# Reading a nanobody interface, step by step

The target, a bacterial glyoxalase/bleomycin resistance protein/dioxygenase: MKRFHIALAVANLDDSIADYSRRLGQPPSAIVPGKYAMWRTDLLNFSINETPAQAGQLRHVGFEDDSAAAYSSSVDVNGLEWELFSAAEQDARIVSTYGKAVRSTPL

The starting binder, a nanobody (VHH): QVQLVESGGGVVQPGRSLRLSCAASGSISNIIRMGWYRQAPGKQRELVASIIPENGVTNYADSVKGRFTISRDNSKNTMYLQMNSLKPEDTAVYYCYAEVREEEGPFGSGRADYWGQGTQVTVSS

In silico complex, binder last:
Amino acid sequence: MKRFHIALAVANLDDSIADYSRRLGQPPSAIVPGKYAMWRTDLLNFSINETPAQAGQLRHVGFEDDSAAAYSSSVDVNGLEWELFSAAEQDARIVSTYGKAVRSTPL
Amino acid sequence: QVQLVESGGGVVQPGRSLRLSCAASGSISNIIRMGWYRQAPGKQRELVASIIPENGVTNYADSVKGRFTISRDNSKNTMYLQMNSLKPEDTAVYYCYAEVREEEGPFGSGRADYWGQGTQVTVSS
């Protein structure tokens, strides 16, 4: 399974969770209160980080791909970072980064 | 965290040249983009030139194309701006700038901007 990944900076996590859940038609797959949220739809891995000074900025893009053996990234000619990772690796990194604050819904 | 220190500003006559330097220290392997901005009195800060360290791609403001050249010395972690054919309208404070990958999110994919203190360039007859 392969999803396109988008990461955005947002001003207020709770307001953004409400807005983006409505637009995407589902609640987040993972939430870290006050810090982070991520949705996995059929085609999209959409994540947000609460960084008010940079709200609305695209941080990076990439692919969630179950065949990826390890996380990797590169910078394109426009300075945009492209990531490659498996869903399992992303889940593990969310837990290792945020610990007990993670709330997730099994997919 | 990245620290940026500019040098090489000064007062010159029109048509002359200057070379600005920006020494970077700290977490310099996390720099995604570096460049120069300038701000004239009463004006907004504007991009002059930028470079992406990973692939060497450069970008220039239209007003400086053909006259200014951005480059890096990877061995010294120093970025340069060669300013040729200087004009009075190039008079400004020039700021070194870096866009840096920060440890934010599960893969460290946050971004932060860092600025130098600025160096004055004055072009007058």
């Amino acid at each position: 399974m392969k999803r396109f990944h988008i990461a955005l900076a947002v001003a207020n996590l709770d307001d953004s969770i409400a807005d983006y859940s409505r637009r995407l038609g589902q609640p987040p797959s993972a939430i870290v209160p006050g810090k982070y949220a991520m949705w996995r739809t059929d085609l999209l891995n959409f994540s947000i980080n609460e960084t008010p000074a940079q709200a609305g900025q695209l941080r990076h893009v990439g692919f969630e791909d179950d065949s990826a053996a390890a996380y990797s990234s590169s910078v394109d000619v426009n300075g945009l970072e492209w990531e490659l990772f498996s869903a399992a690796e992303q889940d593990a990194r969310i837990v290792s980064t945020y610990g007990k604050a993670v709330r997730s819904t099994p997919l | 965290q990245v620290q940026l220190v500019e040098s090489g500003g000064g007062v010159v006559q029109p048509g002359r040249s200057l070379r600005l330097s920006c020494a970077a220290s700290g977490s310099i392997s996390n720099i995604i983009r570096m460049g120069w901005y300038r701000q004239a009195p009463g004006k907004q800060r504007e991009l002059v030139a930028s470079i992406i360290p990973e692939n060497g791609v450069t970008n220039y403001a239209d007003s400086v194309k053909g006259r200014f050249t951005i480059s890096r010395d990877n061995s010294k972690n120093t970025m340069y701006l060669q300013m040729n054919s200087l004009k009075p309208e190039d008079t400004a404070v020039y700021y070194c700038y870096a866009e840096v990958r920060e440890e934010e999110g599960p893969f460290g994919s946050g971004r932060a901007d860092y600025w130098g203190q600025g160096t004055q360039v004055t072009v007058s007859s």

Every structure and binding effect described here is computed; none has been measured. Residues are numbered sequentially along each chain, not by an antibody scheme.

The site has two parts. The binder's CDR1 and CDR2 meet a target turn and its flanks, from Val75 to Gly79. CDR3 lies across strands bearing the target's Arg59, His60, Glu81 and Glu83, and reaches helical residues including Arg93 and Tyr98.

Each step changes the parent sequence, meaning the best design so far. Substitutions always refer to the binder and are carried forward only if the variant is predicted to be better.

## Step 1: R101F/A112I

In CDR3, Arg101 forms a salt bridge with the target's Glu81, while Ala112 grazes the target's Gln54. Applied to the parent sequence, R101F/A112I is predicted to disfavor binding. The variant cannot be placed reliably, so its contacts are unknown. Phenylalanine cannot pair with a carboxylate, a plausible cost, though the bulkier isoleucine may contribute.

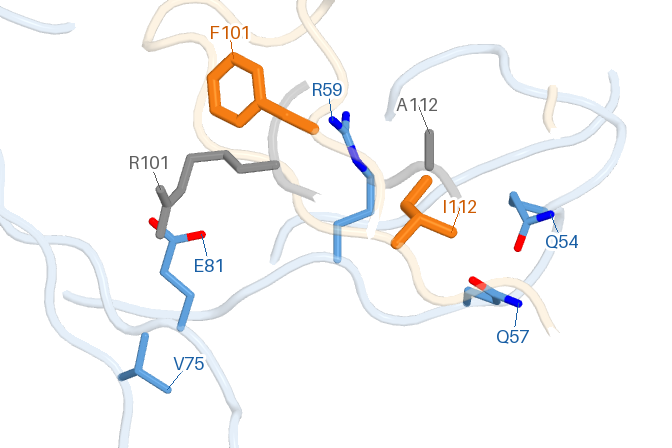
R101F/A112I near target Gln54, Arg59 and Glu81, with old side chains gray, new ones orange and target residues blue. Here and below, any dashes link polar atoms that lie close in one sampled model; the text counts only contacts that most of the models share.

## Step 2: I52T/G105S

Ile52 in CDR2 rests against the target's Val77 and Asn78, and the backbone of Gly105 in CDR3 hydrogen-bonds to the target's Tyr98. The pair underperforms the parent sequence in the prediction, with no dependable pose. Threonine offers less nonpolar surface, and serine restricts backbone angles open to glycine; either could matter.

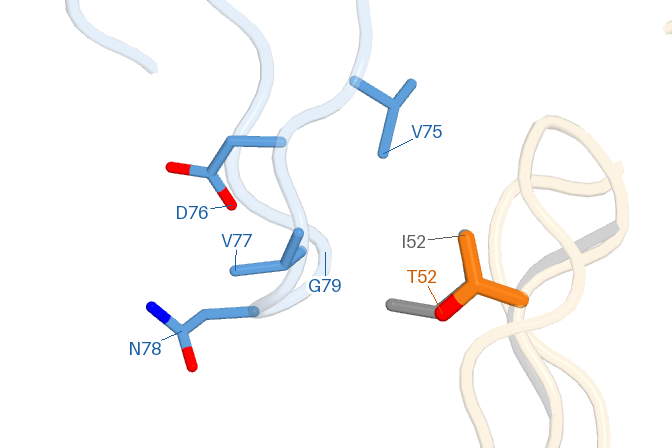
I52T, laid onto the parent's pose, beside target Val77 and Asn78.

## Step 3: I32S/R33K

In CDR1, Ile32 lies against the target's Val75 and Gly79, and Arg33 hydrogen-bonds to the backbone of the target's Asn78. The I32S/R33K variant is expected to lose affinity, and its placement is uncertain. Serine probably gives up nonpolar contact, while lysine keeps the charge but lacks arginine's reach and hydrogen-bonding geometry.

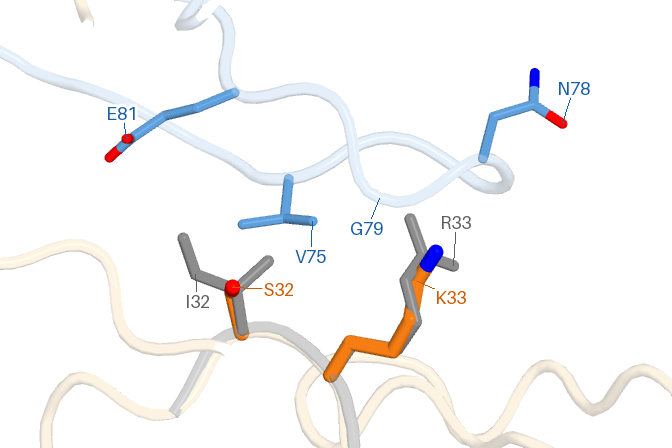
I32S/R33K, laid onto the parent's pose, near target Val75, Asn78 and Gly79.

## Step 4: G110W/R111Y

Gly110 in CDR3 brushes the target's Arg59. Arg111 hydrogen-bonds through its own backbone to the target's Gln54, and also bonds to the target backbone at Gly79. Modelled recognition of the target is poorer than in the parent sequence. No trustworthy pose emerges, but adjacent aromatic rings may crowd this stretch, and tyrosine may not reproduce the bond to Gly79.

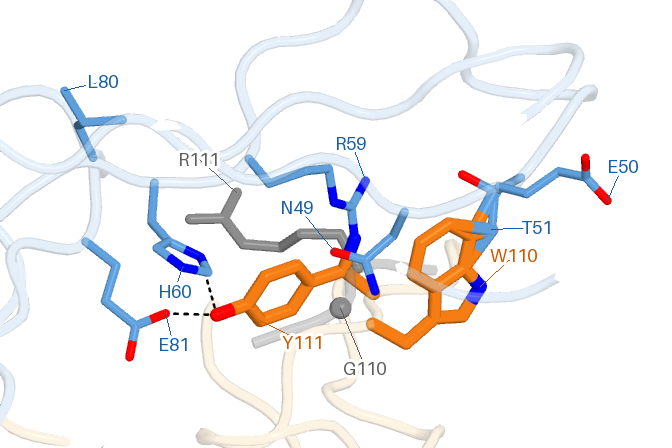
G110W/R111Y near target Arg59, His60 and Glu81.

## Step 5: I32V/F107M

Ile32 contacts the target's Val75 and Gly79, while Phe107 in CDR3 nestles among the target's Tyr71, Glu83, Phe85, Gln90 and Arg93. The variant is predicted to associate less readily than the parent sequence, and its binding mode is unresolved. Both substitutions stay hydrophobic, which suggests that shape matters: valine is shorter than isoleucine, and methionine lacks a flat ring.

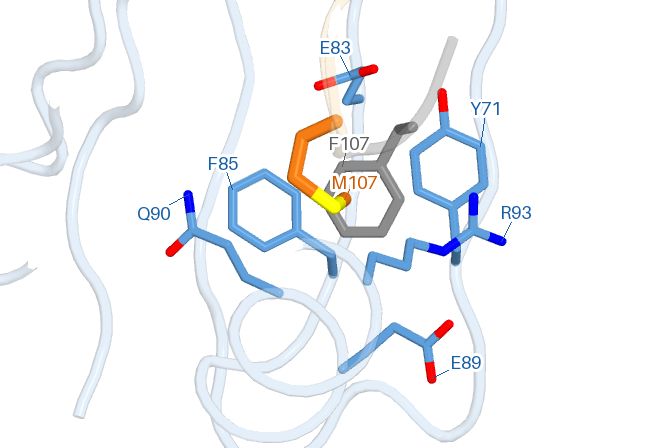
F107M among target Tyr71, Phe85, Gln90 and Arg93.

## Step 6: E104L/F107R

Glu104 in CDR3 only skims the target's Asn49 and Thr51, whereas Phe107 occupies the pocket by the target's Tyr71 and Phe85. This variant is computed to bind worse, without settling into a clear pose. Arginine would bring positive charge close to the target's Arg93, and leucine would put a nonpolar group in polar surroundings.

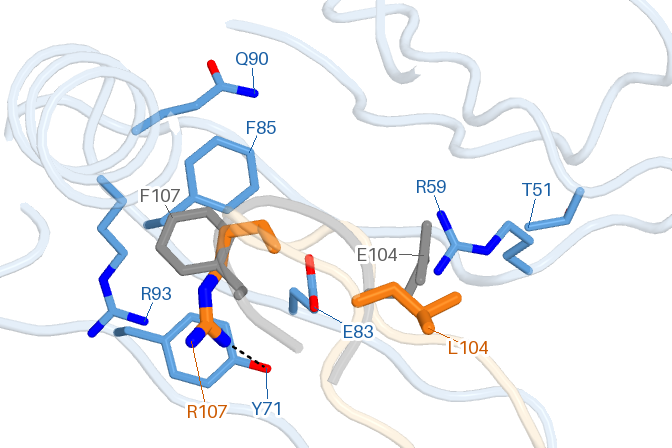
E104L/F107R near target Thr51, Arg59, Phe85 and Arg93.

## Step 7: E102L/E104D

Glu102 in CDR3 has no lasting target contact, and Glu104 sits at the fringe of the target's Asn49 and Thr51. Applied to the parent sequence, E102L/E104D is predicted to favor binding, and both substitutions are carried forward.

Asp104 forms a salt bridge with the target's Arg59, Leu102 makes no steady contact, and the binder's Arg111 loses its backbone bond to the target's Gln54. The shorter acid may hold its charge in a better place for Arg59. Leu102 could also help by altering the loop's shape or charge, so the credit cannot be divided.

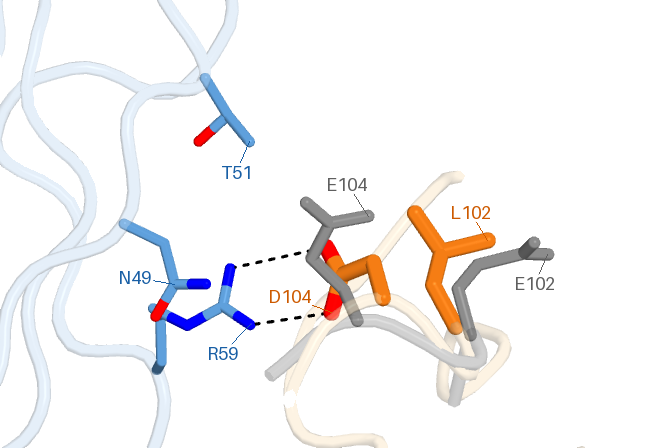
E102L/E104D near target Asn49, Thr51 and Arg59.

## Step 8: P106R/G110E

Pro106 in CDR3 fits against the target's Tyr36, Arg93, Ile94 and Tyr98, and Gly110 lightly touches the target's Arg59. The pair is predicted to underperform the parent sequence by a wide margin, and no reliable pose is found. A long, charged arginine seems ill suited to proline's largely nonpolar niche. Glutamate might pair with Arg59 in principle, but position 110 may lack room for it.

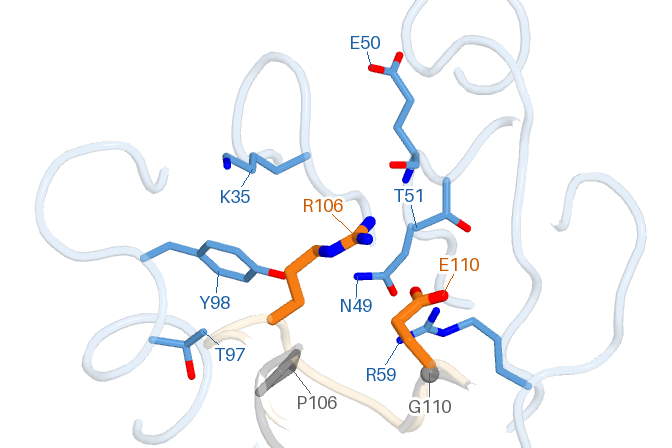
P106R/G110E, laid onto the parent's pose, near target Arg59, Thr97 and Tyr98.

## Step 9: R101H/D104W

Both original residues form salt bridges, Arg101 with the target's Glu81 and Asp104 with the target's Arg59. The variant is expected to lose a great deal of affinity. Its contacts cannot be read, but histidine is shorter than arginine and mostly neutral, and tryptophan is bulky and uncharged, so both bridges probably disappear.

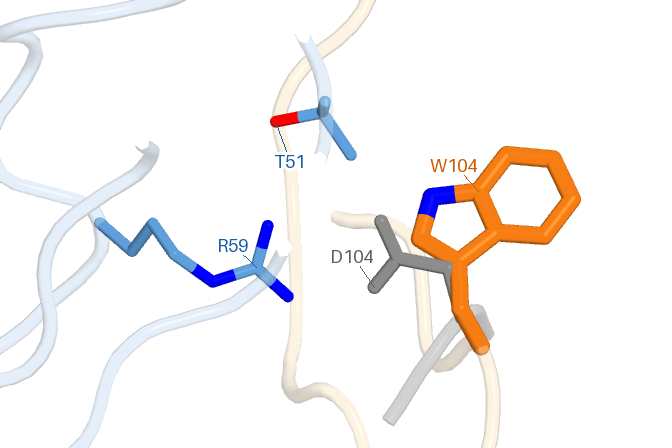
D104W, laid onto the parent's pose, beside target Thr51 and Arg59.

## Step 10: V57P/S109N

Val57 in CDR2 leans on the target's Val77, while Ser109 in CDR3 touches and hydrogen-bonds to the target's His60. Predicted recognition is far poorer than in the parent sequence, and the complex is ill defined. Proline may distort the CDR2 backbone, and asparagine may be too large for the space beside His60.

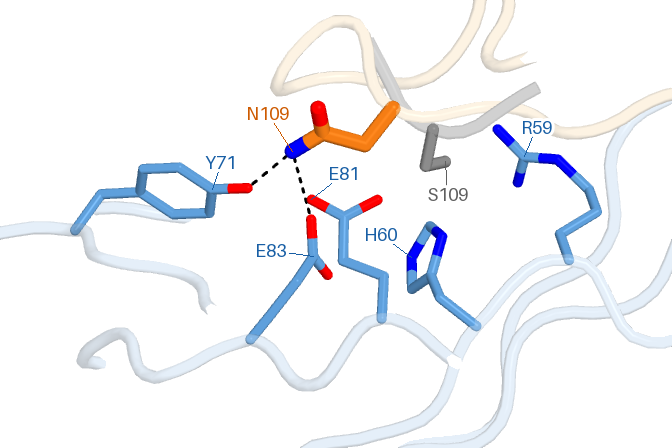
S109N near target Arg59, His60 and Glu83.

## Step 11: D104K/F107L

Asp104 pairs with the target's Arg59, and Phe107 now contacts the target's Tyr71, Phe85, Glu89, Gln90 and Arg93. The variant is modelled as associating far less readily than the parent sequence, with no convincing placement. Lysine would turn attraction to Arg59 into repulsion, and leucine probably fills the pocket less well than a ring.

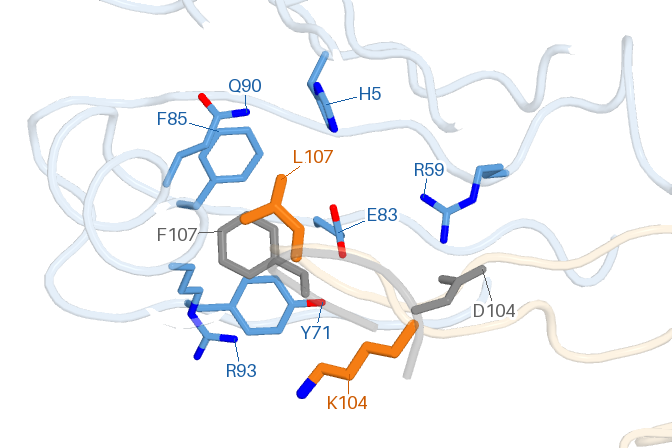
D104K/F107L near target Arg59, Tyr71, Phe85 and Arg93.

## Step 12: D104R/S109L

These substitutions replace Asp104, the partner of the target's Arg59, and Ser109, the partner of the target's His60. The variant is predicted to bind worse, and its pose remains in doubt. Like charges would again meet at Arg59, while leucine adds bulk against the strand and cannot hydrogen-bond through its side chain.

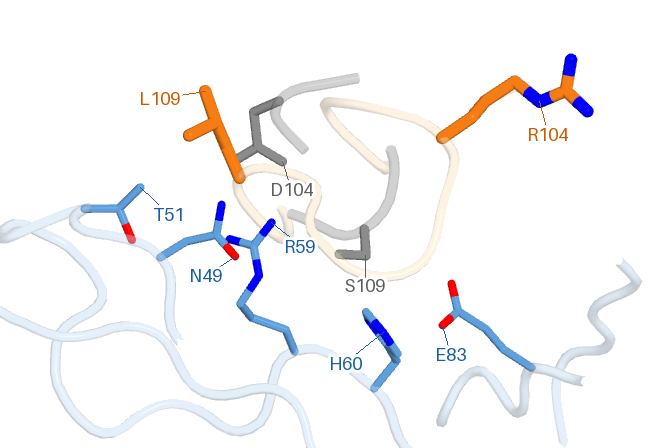
D104R/S109L, laid onto the parent's pose, near target Arg59 and His60.

## Step 13: F107Q/S109R

Phe107 fills the pocket by the target's Tyr71 and Phe85, and Ser109 bonds to the target's His60. Applied to the parent sequence, F107Q/S109R disfavors binding in the prediction.

Here the new contacts can be read. Gln107 hydrogen-bonds to the target's His5, Glu83 and Gln90 and still touches Phe85. Arg109 forms a salt bridge with the target's Glu81 and hydrogen-bonds to its Tyr71 and Ser73. Extra polar contacts need not be a net gain: they may fail to repay the cost of shedding water and losing the aromatic ring.

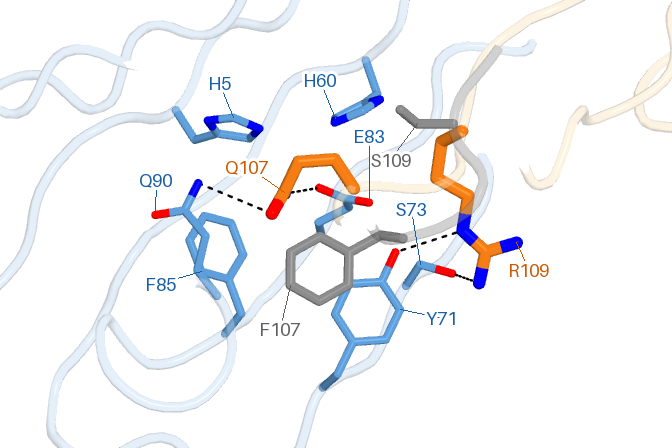
F107Q/S109R among target His5, His60, Tyr71, Glu83 and Gln90.

## Step 14: P53I/S109G

Pro53 in CDR2 has no persistent target contact, while Ser109 lies against the target's His60 and hydrogen-bonds to it. The pair is predicted to outperform the parent sequence by a wide margin, and both substitutions are carried forward.

Ile53 makes no steady contact either, and Gly109 only grazes the target's Arg59 and His60. Backbone hydrogen bonds appear nearby, however, from the binder's Asp104, Gly108 and Arg111 to the target's Asn49, Glu83 and Gln57, respectively. The binder's Ile32 loses touch with the target's Gly79.

Glycine may let CDR3 settle more closely, which would fit the poorer results with asparagine, leucine and arginine at 109. Removing the proline may also relax CDR2, and neither change is tested alone.

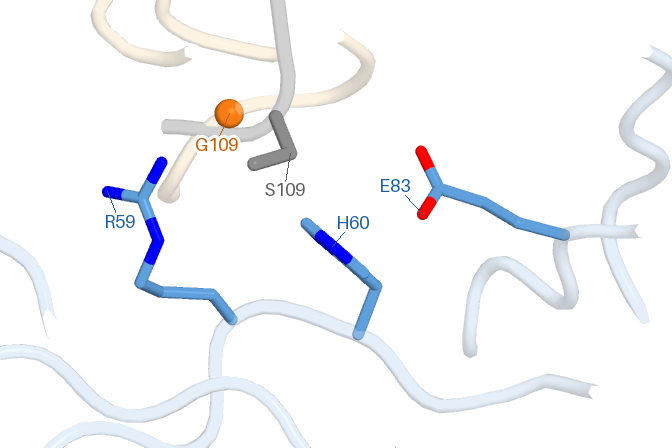
S109G beside target Arg59, His60 and Glu83.

## Step 15: I28T/E103D

Neither Ile28 in CDR1 nor Glu103 in CDR3 holds a steady contact with the target. The variant is expected to keep about the same affinity, so the parent sequence stays. The new residues likewise remain out of contact, which probably explains the tolerance.

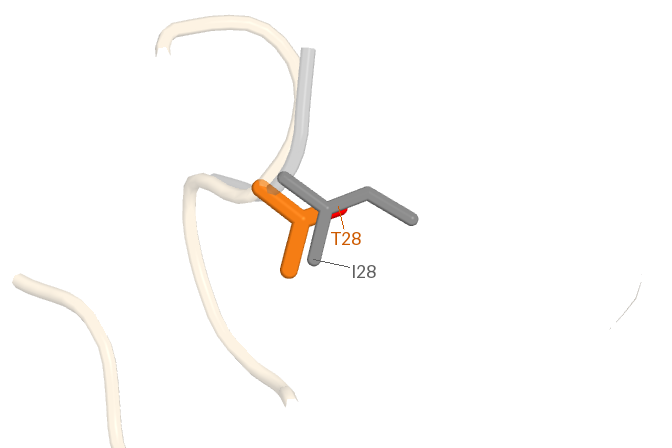
I28T, with no target residue close enough to be drawn.

## Step 16: E54Y/D104N

Glu54 in CDR2 lies along the target's Ser74 and Val75 and hydrogen-bonds to the Val75 backbone. Asp104 engages the target's Asn49 and Arg59. Computed recognition is far poorer than in the parent sequence, and no firm pose results. Asparagine keeps aspartate's shape but drops its charge, so the loss fits a role for the salt bridge, although a bulky Tyr54 could equally be responsible.

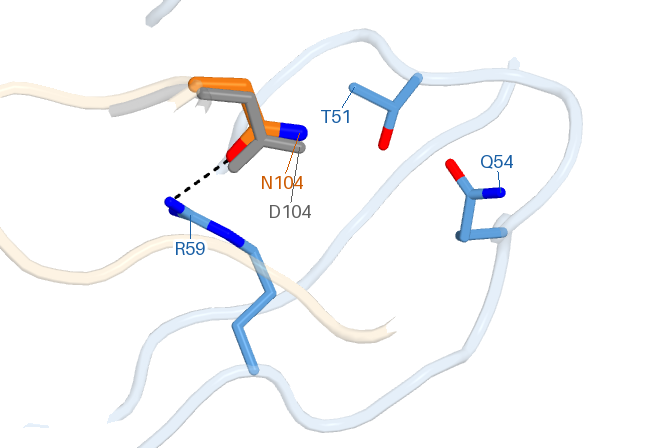
D104N near target Thr51, Gln54 and Arg59.

## Step 17: I32F/P106A

Ile32 touches the target's Val75. Pro106 sits among the target's Tyr36, Arg93, Ile94 and Tyr98, with a backbone hydrogen bond to Arg93. The variant is predicted to associate far less readily than the parent sequence and cannot be positioned with confidence. Alanine gives up proline's contact surface and rigidity, while phenylalanine may fit poorly at 32.

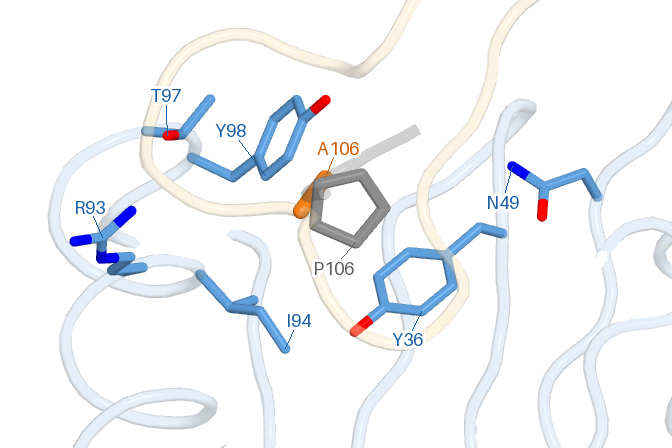
P106A among target Tyr36, Arg93, Ile94 and Tyr98.

## Step 18: I52M/L102Y

Ile52 covers the target's Val77, Asn78 and Gly79, and Leu102 makes only glancing contact with the target's Gln54. This variant is computed to bind much worse, again without a credible pose. Flexible methionine may fit the turn less snugly than branched isoleucine, or tyrosine may disturb CDR3.

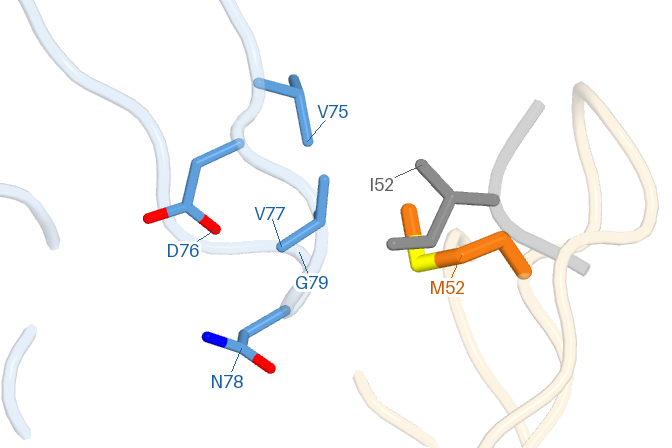
I52M beside target Val77, Asn78 and Gly79.

## What this target wants from a binder

The best design comes from step 14 and carries P53I/E102L/E104D/S109G: QVQLVESGGGVVQPGRSLRLSCAASGSISNIIRMGWYRQAPGKQRELVASIIIENGVTNYADSVKGRFTISRDNSKNTMYLQMNSLKPEDTAVYYCYAEVRLEDGPFGGGRADYWGQGTQVTVSS

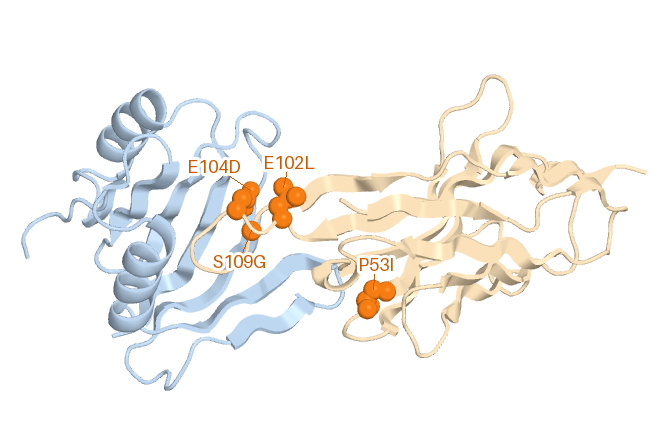
The whole final complex, with the target pale blue, the binder pale orange and side chains that differ from the start shown as orange spheres.

This design is predicted to bind far better than the start, with a moderately confident interface. Because substitutions come in pairs, preferences at single positions remain inferences.

In CDR3, the predictions favor aspartate at 104 facing the target's Arg59 and arginine at 101 facing its Glu81. They favor proline at 106 against the target's Tyr36, Ile94 and Tyr98, and phenylalanine at 107 by its Tyr71 and Phe85. Glycines at 108 to 110 seem to let the backbone approach the strands, with the binder's Arg111 bonding to the target's Gln57 and Gly79.

At the target's turn, the predictions favor keeping the binder's Ile32, Ile52 and Val57 for nonpolar contact, and its Arg33, Glu54 and Asn55 for hydrogen bonds to the target backbone. Ile53 and Leu102 accompany the gains without a clear interface role, while positions 28 and 103 tolerate the changes tried.

The predictions argue against positive or neutral residues at 104, bulk at 109 or 110, losing the charge at 101, and replacing the ring at 106 or 107, even when the replacement brings new hydrogen bonds.